Engineer: The target is a bacterial HMA domain-containing protein: MKKMLYSIAYFVSVLVVMSCGKEVKTEKAIVKIPTSICGECANTIKTAVMKLDGIKNVDVNTDTKLAMIEFIPASVKVSEIEDAIVMSGYGANDKAANKEAFEKLPDCCRKEEK

The starting antibody Fv, numbered sequentially along each chain, is: VH: QVQLVQSGAEVKKPGASVKVSCKASGYTFTDDRIHWVRQAPGQGLEYMGWISPRSGGTNYAQKFQGRVTMTRDTSISTVYMEVRRLRSDDTAVYYCATLSAETDVWGQGTLVTVSS VL: DIVMTQSPSSLSASVGDRVTITCRASQNVNDFLHWYQHEPGKAPKLLIYAASLLQGGVTSRFSGSGSGTDFTLTISTLQPEDFATYYCLQTKSSPYTFGGGTKVDIK

Co-folded model of the target and the binder:
Amino acid sequence: MKKMLYSIAYFVSVLVVMSCGKEVKTEKAIVKIPTSICGECANTIKTAVMKLDGIKNVDVNTDTKLAMIEFIPASVKVSEIEDAIVMSGYGANDKAANKEAFEKLPDCCRKEEK
Amino acid sequence: QVQLVQSGAEVKKPGASVKVSCKASGYTFTDDRIHWVRQAPGQGLEYMGWISPRSGGTNYAQKFQGRVTMTRDTSISTVYMEVRRLRSDDTAVYYCATLSAETDVWGQGTLVTVSS
Amino acid sequence: DIVMTQSPSSLSASVGDRVTITCRASQNVNDFLHWYQHEPGKAPKLLIYAASLLQGGVTSRFSGSGSGTDFTLTISTLQPEDFATYYCLQTKSSPYTFGGGTKVDIK
């Protein structure tokens, strides 16, 4: 009886630790996207970033030119998030948009960087 | 040298209309929406709405629907905000602004006084 | 519309004091909350954007914290030039909305 209760408690403790070990830390990043002009821009950016593993949420405001990205830092880096935005045709922080991707954007989304 | 320059102060009677201009210089006029904000005497800042200079599209806060019209003239990099059927409680300083961290730019403000 | 409730509506403080101003949103605005300083006779000036990020050219005496619905602006050491009215602005959802403002007066 005592040995079986200790074994059950040990097994439950191991399962709880394993479950806690699966909880993943998330972080938020604010990315400046100075060329994001309209809602279609926001949708393109969101779609591109959401393709990365480890992205939990993307929220883009085209008036303030900011994106909030919630991500798993063990799975994806801010530099990779920036690269995804750049390859979708938009500047991200200090990185310039990929030129070929920019040229494929709808007219409402083509804004040259200064 | 990014600037928004507004038209001068106006005195109007109740029932009239006022049209305030906001001219952009020093950046690409069509890049950002232009937002309008007002402040009545002794009151806080009140958001009115925006216009897209590129499309001419607008969005108005509910309080201003039906009385406010925003337009633009891209040939002179200017947007306009018109308030119709003025009342004494429309007395305020009216601002145009961008709301970007990259371009936190406000016009100098236009005082509109509505009095008999 | 998202209602921004700002408190206190006014305060009096001495130079050197630590000042704390709060802003509460009626709905989640994520980090799309910004703080402005407004001096009489001048246009508003952005201090803090995205809840906690210091605008370029703004003194580090200003700081912001919070996310979602509860936000705080702190002035670590009040200076004579900090007498103004402070506003929060949410840009999560149209129409954008300002808080009611906090007027900071020197004793």

Analyst: However plausible they seem, all structures and binding effects here are computed, not measured.

Engineer: What does H:G26T do in CDR-H1?

Analyst: Predicted binding is essentially unchanged. Neither glycine nor threonine keeps a contact with the target, and the starting design remains the incumbent.

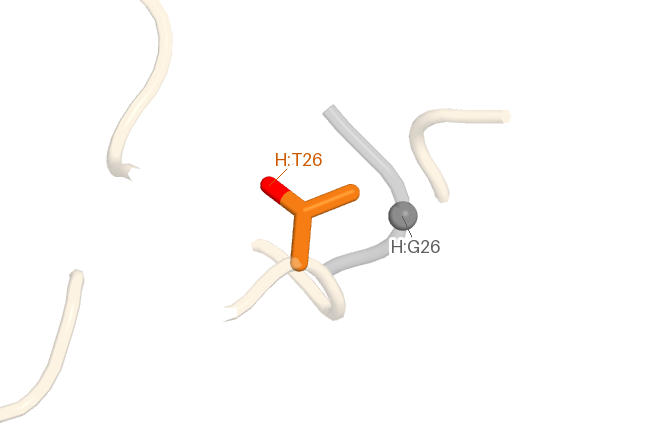
H:G26T is overlaid with the old residue gray and the new orange; target residues, blue in other close-ups, are too distant to appear. Each close-up shows one of several predicted models, with close polar atoms joined by dashes; some don't hold up in repeat predictions, and the text doesn't count them.

Engineer: What about L:T91D with L:Y96L in CDR-L3?

Analyst: Predicted affinity decreases sharply. In the incumbent, L:Thr91 rests against target Thr64 and hydrogen-bonds through its backbone to Asn61, while L:Tyr96 bonds to target Asn61 and Asp63. The variant cannot be placed reliably. Losing the tyrosine hydroxyl or adding an acid near Asp63 could each be responsible.

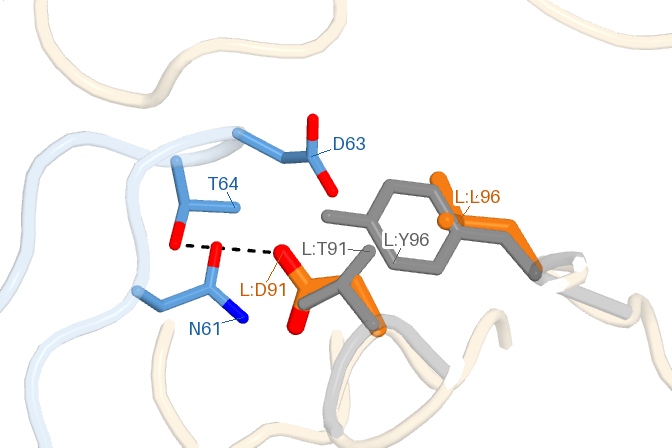
L:T91D and L:Y96L appear with target Asn61, Asp63 and Thr64.

Engineer: And H:H35M with L:N30M, in each chain's first CDR?

Analyst: This variant badly underperforms in silico. H:His35 normally hydrogen-bonds to target Asp63, and L:Asn30 to target Asp59. Methionine can replace neither bond, a plausible cause, though the new pose is uncertain and the edits cannot be separated.

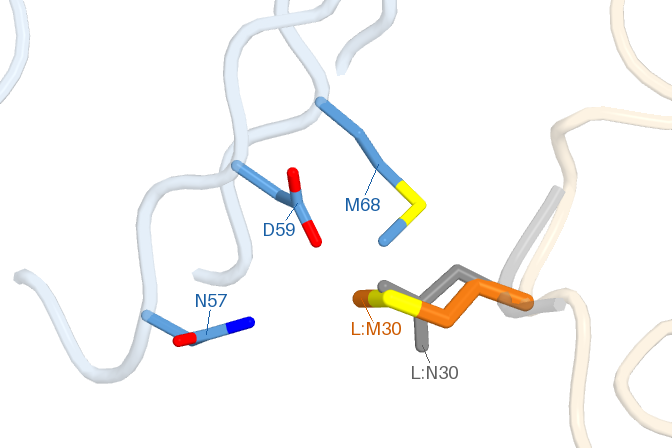
L:N30M is shown with target Asn57, Asp59 and Met68.

Engineer: How does H:L99N fare in CDR-H3?

Analyst: Predicted binding is much weaker. H:Leu99 only grazes target Asp63 and Thr64, and no dependable pose emerges, so contacts explain little. Perhaps leucine supports the loop's shape.

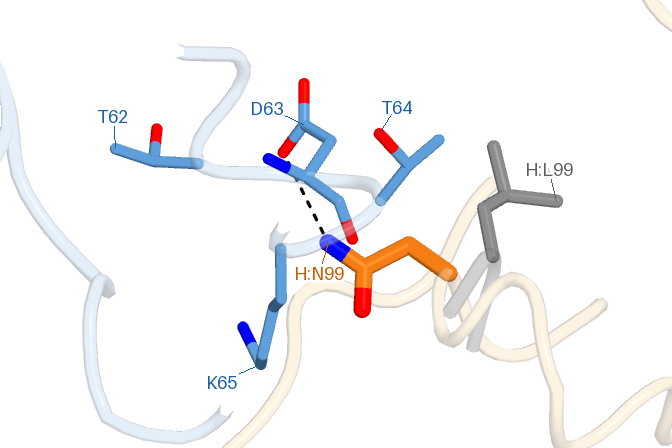
H:L99N appears beside target Thr62, Asp63, Thr64 and Lys65.

Engineer: What happens with L:A50L in CDR-L2?

Analyst: It is predicted to be severely damaging. L:Ala50 sits against target Ile30, possibly leaving no room for leucine, but there is no trustworthy pose to confirm that.

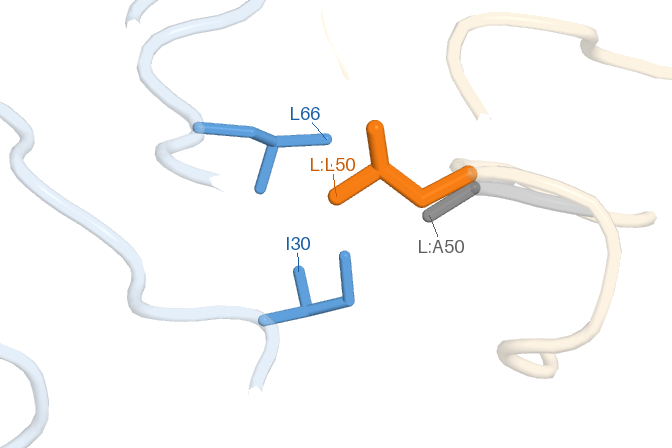
L:A50L is laid onto the earlier pose, with target Ile30 and Leu66.

Engineer: Suppose H:S100R in CDR-H3 accompanies L:F32R in CDR-L1?

Analyst: Predicted binding is greatly reduced. L:Phe32 covers target Asp59, Asn61, Leu66 and Met68, while H:Ser100 brushes target Asp63, Thr64 and Lys65. The variant's placement is unresolved. One arginine may sacrifice aromatic packing, and the other may crowd the target's loop.

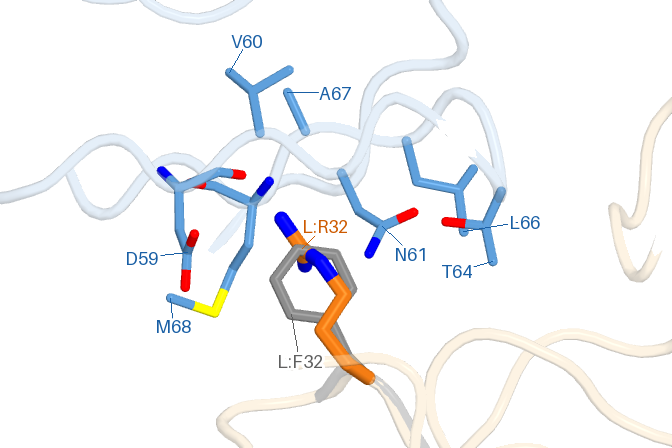
L:F32R is overlaid on the earlier pose near target Asp59, Asn61, Leu66 and Met68.

Engineer: And H:S100A alone?

Analyst: It outperforms the starting design in silico and becomes the incumbent. Alanine still only skims target Asp63 and Thor64, but H:Ala101 now meets target Thr64, and H:Glu102 settles against target Lys32, which L:Tyr49 releases. Removing the hydroxyl may let CDR-H3 seat better.

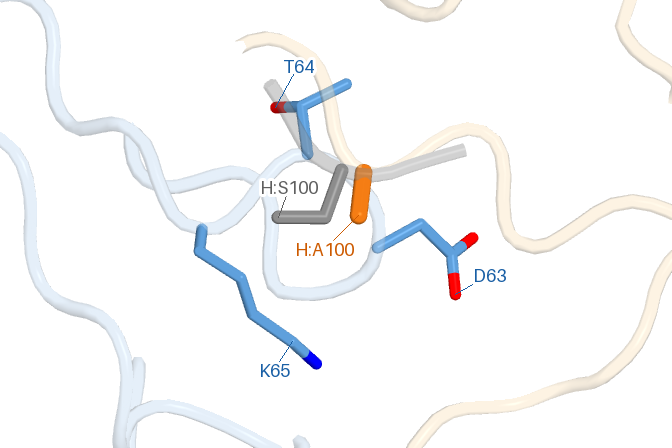
H:S100A is shown with target Asp63, Thr64 and Lys65.

Engineer: What comes of H:D32N in CDR-H1 plus L:S94Q in CDR-L3?

Analyst: Predicted affinity increases, and both edits carry forward. H:Asp32 gives up salt bridges to target Lys65 and Lys111, leaving asparagine in faint contact with Lys65, but the H:Asp31 backbone gains a hydrogen bond to that lysine. L:Gln94 just reaches target Asp63, where serine had no lasting contact. The new bond may compensate, though neither edit can take sole credit.

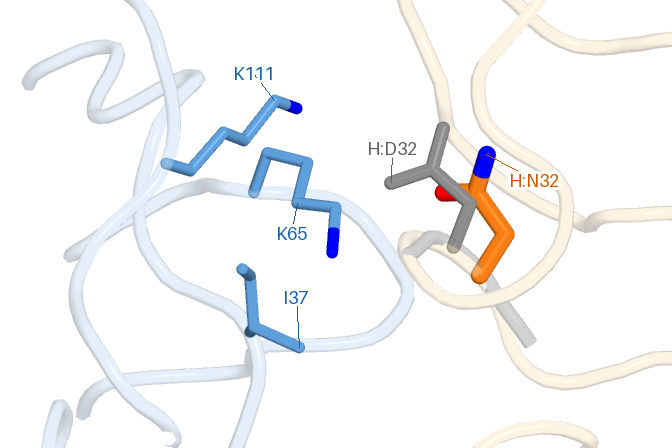
H:D32N appears with target Ile37, Lys65 and Lys111.

Engineer: How about H:A101V in CDR-H3?

Analyst: Predicted binding is stronger, making this the incumbent. Alanine lay against target Thr64 and Leu66. Valine keeps the Leu66 contact and forms a backbone-to-backbone hydrogen bond with Thr64, perhaps because its branched side chain favors a suitable loop conformation. Elsewhere, L:Asp31 gains a salt bridge to target Lys28.

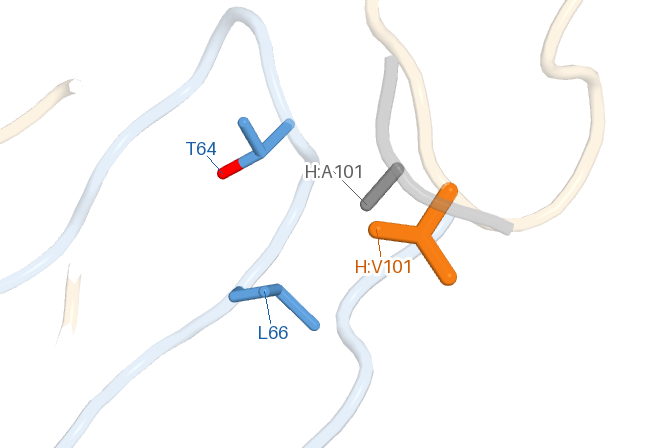
H:A101V is drawn beside target Thr64 and Leu66.

Engineer: What does L:F32W do?

Analyst: It is predicted to be tolerated, with no clear gain, so the incumbent stays. The larger ring trades target Asn61 for Ile30 and Ala67 and hydrogen-bonds to Asp59. However, L:Lys92 loses its salt bridge to that same aspartate, so the changes may cancel.

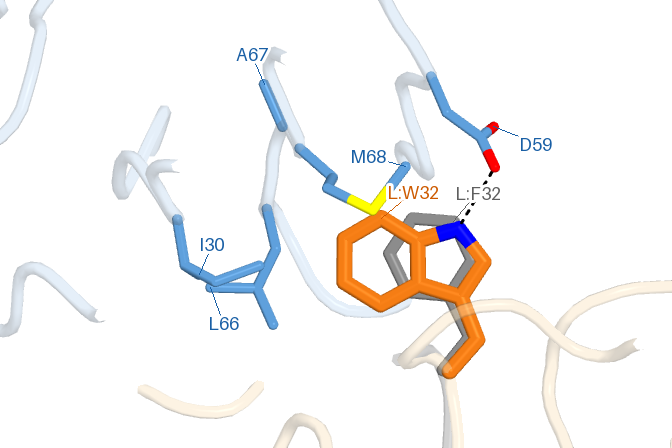
L:F32W is overlaid with target Ile30, Asp59, Leu66, Ala67 and Met68.

Engineer: And H:D104N in CDR-H3 with L:D31Q in CDR-L1?

Analyst: The pair is predicted to be advantageous and is kept. L:Gln31 drops the salt bridge to target Lys28, retains Met68 and adds Ile30. H:Asn104, like the aspartate before it, has no persistent target contact. H:Ala100 gains a backbone-to-backbone bond with target Asp63 and packing against Lys65, and H:Arg54 bonds to the target's Arg110 backbone. Shedding two negative charges might suit a site containing Asp59 and Asp63, but each edit's share is unknown.

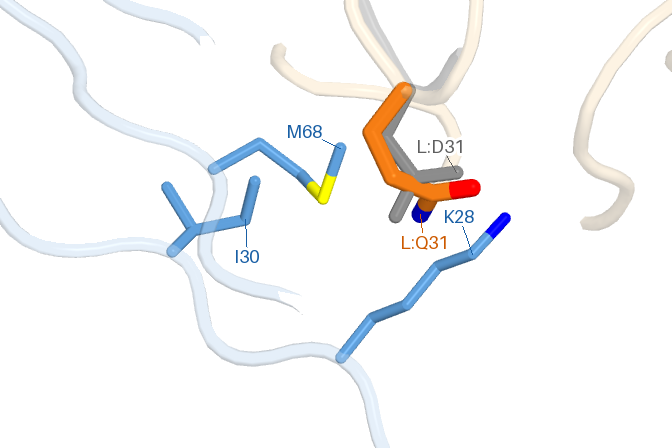
L:D31Q appears with target Lys28, Ile30 and Met68.

Engineer: What if H:S55D in CDR-H2 comes with L:N30D and L:F32W?

Analyst: Predicted binding is improved, and all three join the incumbent. L:Trp32 spreads across target Ile30, Leu66, Ala67 and Met68 and hydrogen-bonds to Asp59. L:Asp30 keeps touching target Met68 but replaces a hydrogen bond to Asp59 with a nearby like charge. Neither H:Ser55 nor H:Asp55 engages the target, and H:Arg54 loses target Ile37 and Arg110. Since tryptophan alone was neutral earlier, these contacts do not readily explain the gain.

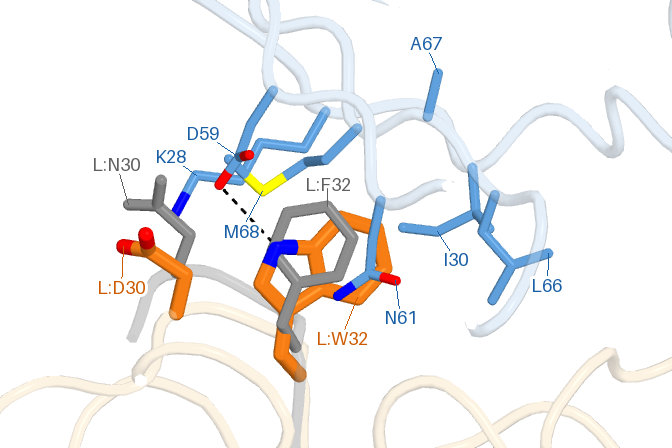
L:F32W and L:N30D are shown near target Ile30, Asp59, Leu66 and Met68.

Engineer: How does H:L99K compare?

Analyst: Predicted affinity decreases steeply. Lysine presses against target Asp63, which leucine only brushed, and L:Thr91 loses target Thr64. No salt bridge appears, so the charge may be poorly accommodated. As with asparagine, a polar replacement seems unsuitable.

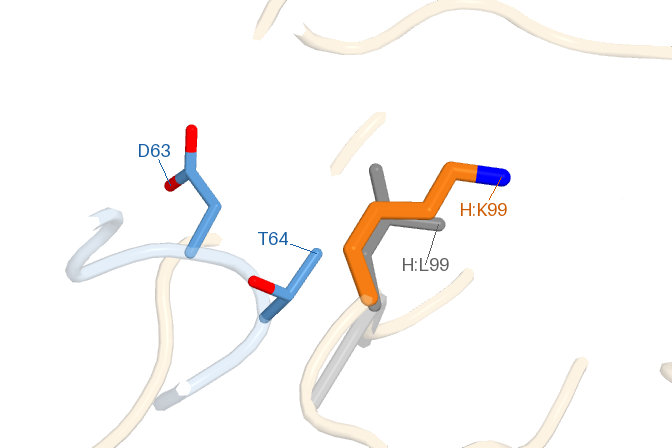
H:L99K appears beside target Asp63 and Thr64.

Engineer: And L:T91I?

Analyst: It underperforms the incumbent in silico. Isoleucine preserves the backbone bond to target Asn61 and the Thr64 contact, but L:Tyr96 loses its bond to Asn61, and L:Trp32 shifts from target Ile30 to Asn61. The extra bulk may disturb these neighbors.

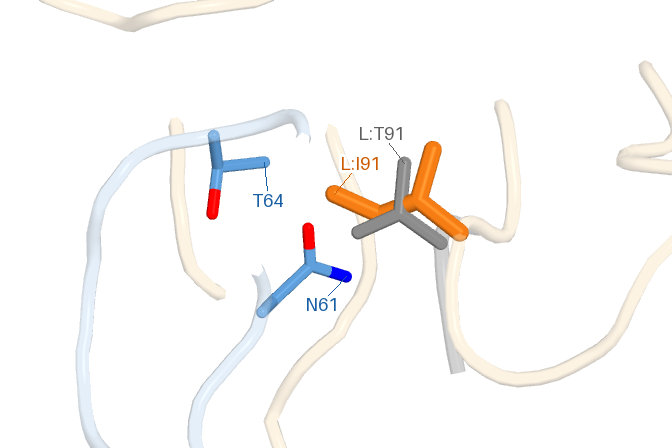
L:T91I is drawn with target Asn61 and Thr64.

Engineer: What about H:R33K in CDR-H1, together with H:L99F and H:A100I?

Analyst: Predicted binding is reduced. Each position keeps its contacts, including the salt bridge from H:Lys33 to target Asp63. Yet H:His35 loses its hydrogen bond to Asp63, and some packing against target Lys32 and Met68 disappears, despite a new bond from H:Asn32 to target Lys65. Larger CDR-H3 side chains could distort the fit, but no edit is isolated.

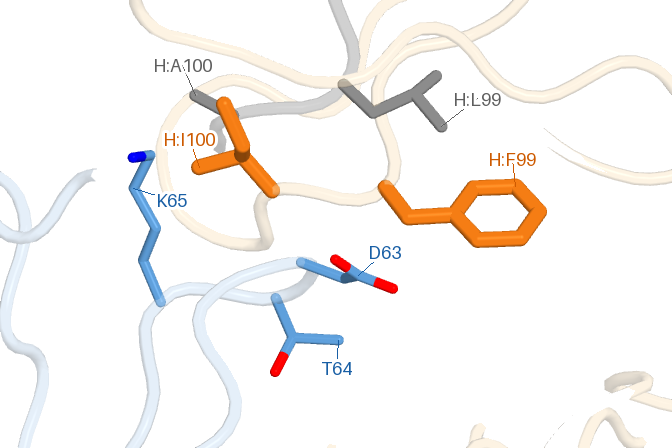
H:A100I and H:L99F appear with target Asp63, Thr64 and Lys65.

Engineer: What follows from L:W32Y?

Analyst: Predicted binding is weaker. Tyrosine hydrogen-bonds to the backbones of target Asp59 and Met68 but gives up Ile30, Leu66 and Ala67, and L:Gln31 also loses Ile30. Broad nonpolar coverage seems to matter more than those bonds.

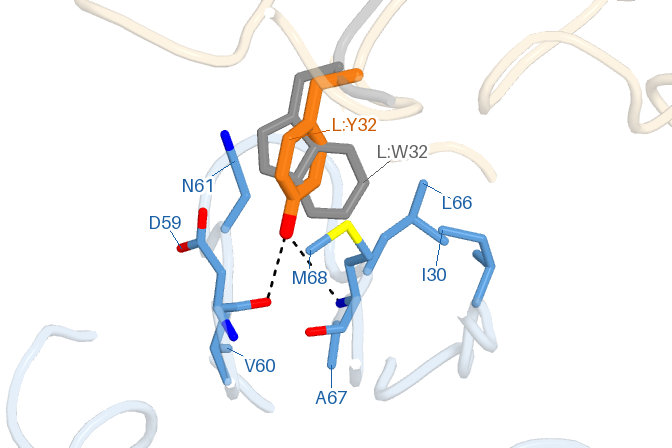
L:W32Y is shown near target Ile30, Asp59, Leu66 and Met68.

Engineer: And H:R54G, H:L99I and L:A50N together?

Analyst: The combination is predicted to be damaging. Glycine removes the contact between H:Arg54 and target Cys108, while H:Ile99 leans more firmly on target Asp63. L:Asn50 still meets target Ile30, but L:Gln31 and L:Trp32 both lose it. Crowding there would fit the earlier L:A50L result, although any of the three could contribute.

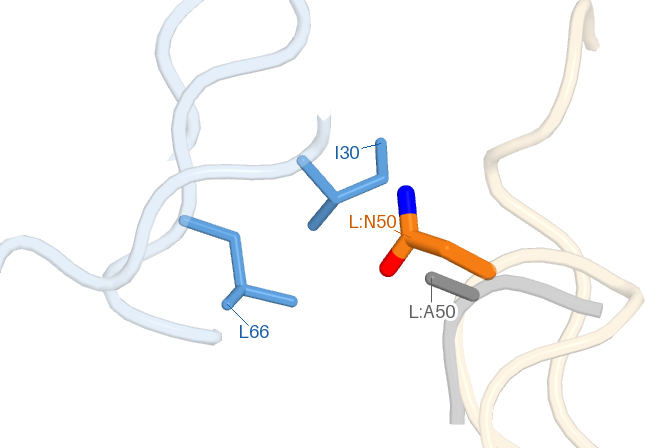
L:A50N appears beside target Ile30 and Leu66.

Engineer: Which design is best overall?

Analyst: The incumbent carrying H:D32N, H:S55D, H:S100A, H:A101V, H:D104N, L:N30D, L:D31Q, L:F32W and L:S94Q. Its predicted binding is far stronger than the starting design's, with a confidently modelled interface: VH: QVQLVQSGAEVKKPGASVKVSCKASGYTFTDNRIHWVRQAPGQGLEYMGWISPRDGGTNYAQKFQGRVTMTRDTSISTVYMEVRRLRSDDTAVYYCATLAVETNVWGQGTLVTVSS VL: DIVMTQSPSSLSASVGDRVTITCRASQNVDQWLHWYQHEPGKAPKLLIYAASLLQGGVTSRFSGSGSGTDFTLTISTLQPEDFATYYCLQTKSQPYTFGGGTKVDIK

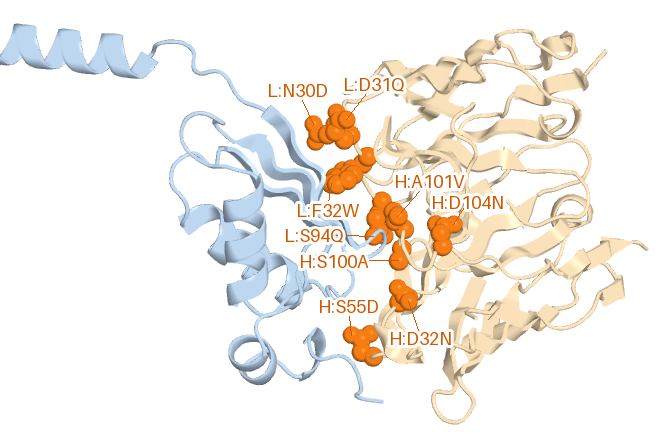
The final complex shows the target in pale blue, the binder in pale orange and the changed side chains as orange spheres.

Engineer: What does this target want from a binder?

Analyst: The predictions favor polar partners around target Asn61 and Asp63: a positive charge at H:Arg33 and hydrogen bonds from H:His35, L:Tyr96 and the L:Thr91 backbone. In CDR-H3, they favor keeping H:Leu99, with compact, nonpolar H:Ala100 and H:Val101 pairing their backbones with target Asp63 and Thr64.

On the target's Ile30, Leu66 and Met68 surface, they favor a broad aromatic such as L:Trp32, alongside L:Gln31 and a small L:Ala50. Salt bridges link H:Asp31, H:Glu102 and L:Lys92 to target Lys111, Lys32 and Asp59, respectively.

They disfavor polar replacements for H:Leu99, enlarging L:Ala50 or L:Thr91, tyrosine in place of L:Trp32, and combinations that strip hydrogen bonds from target Asp63.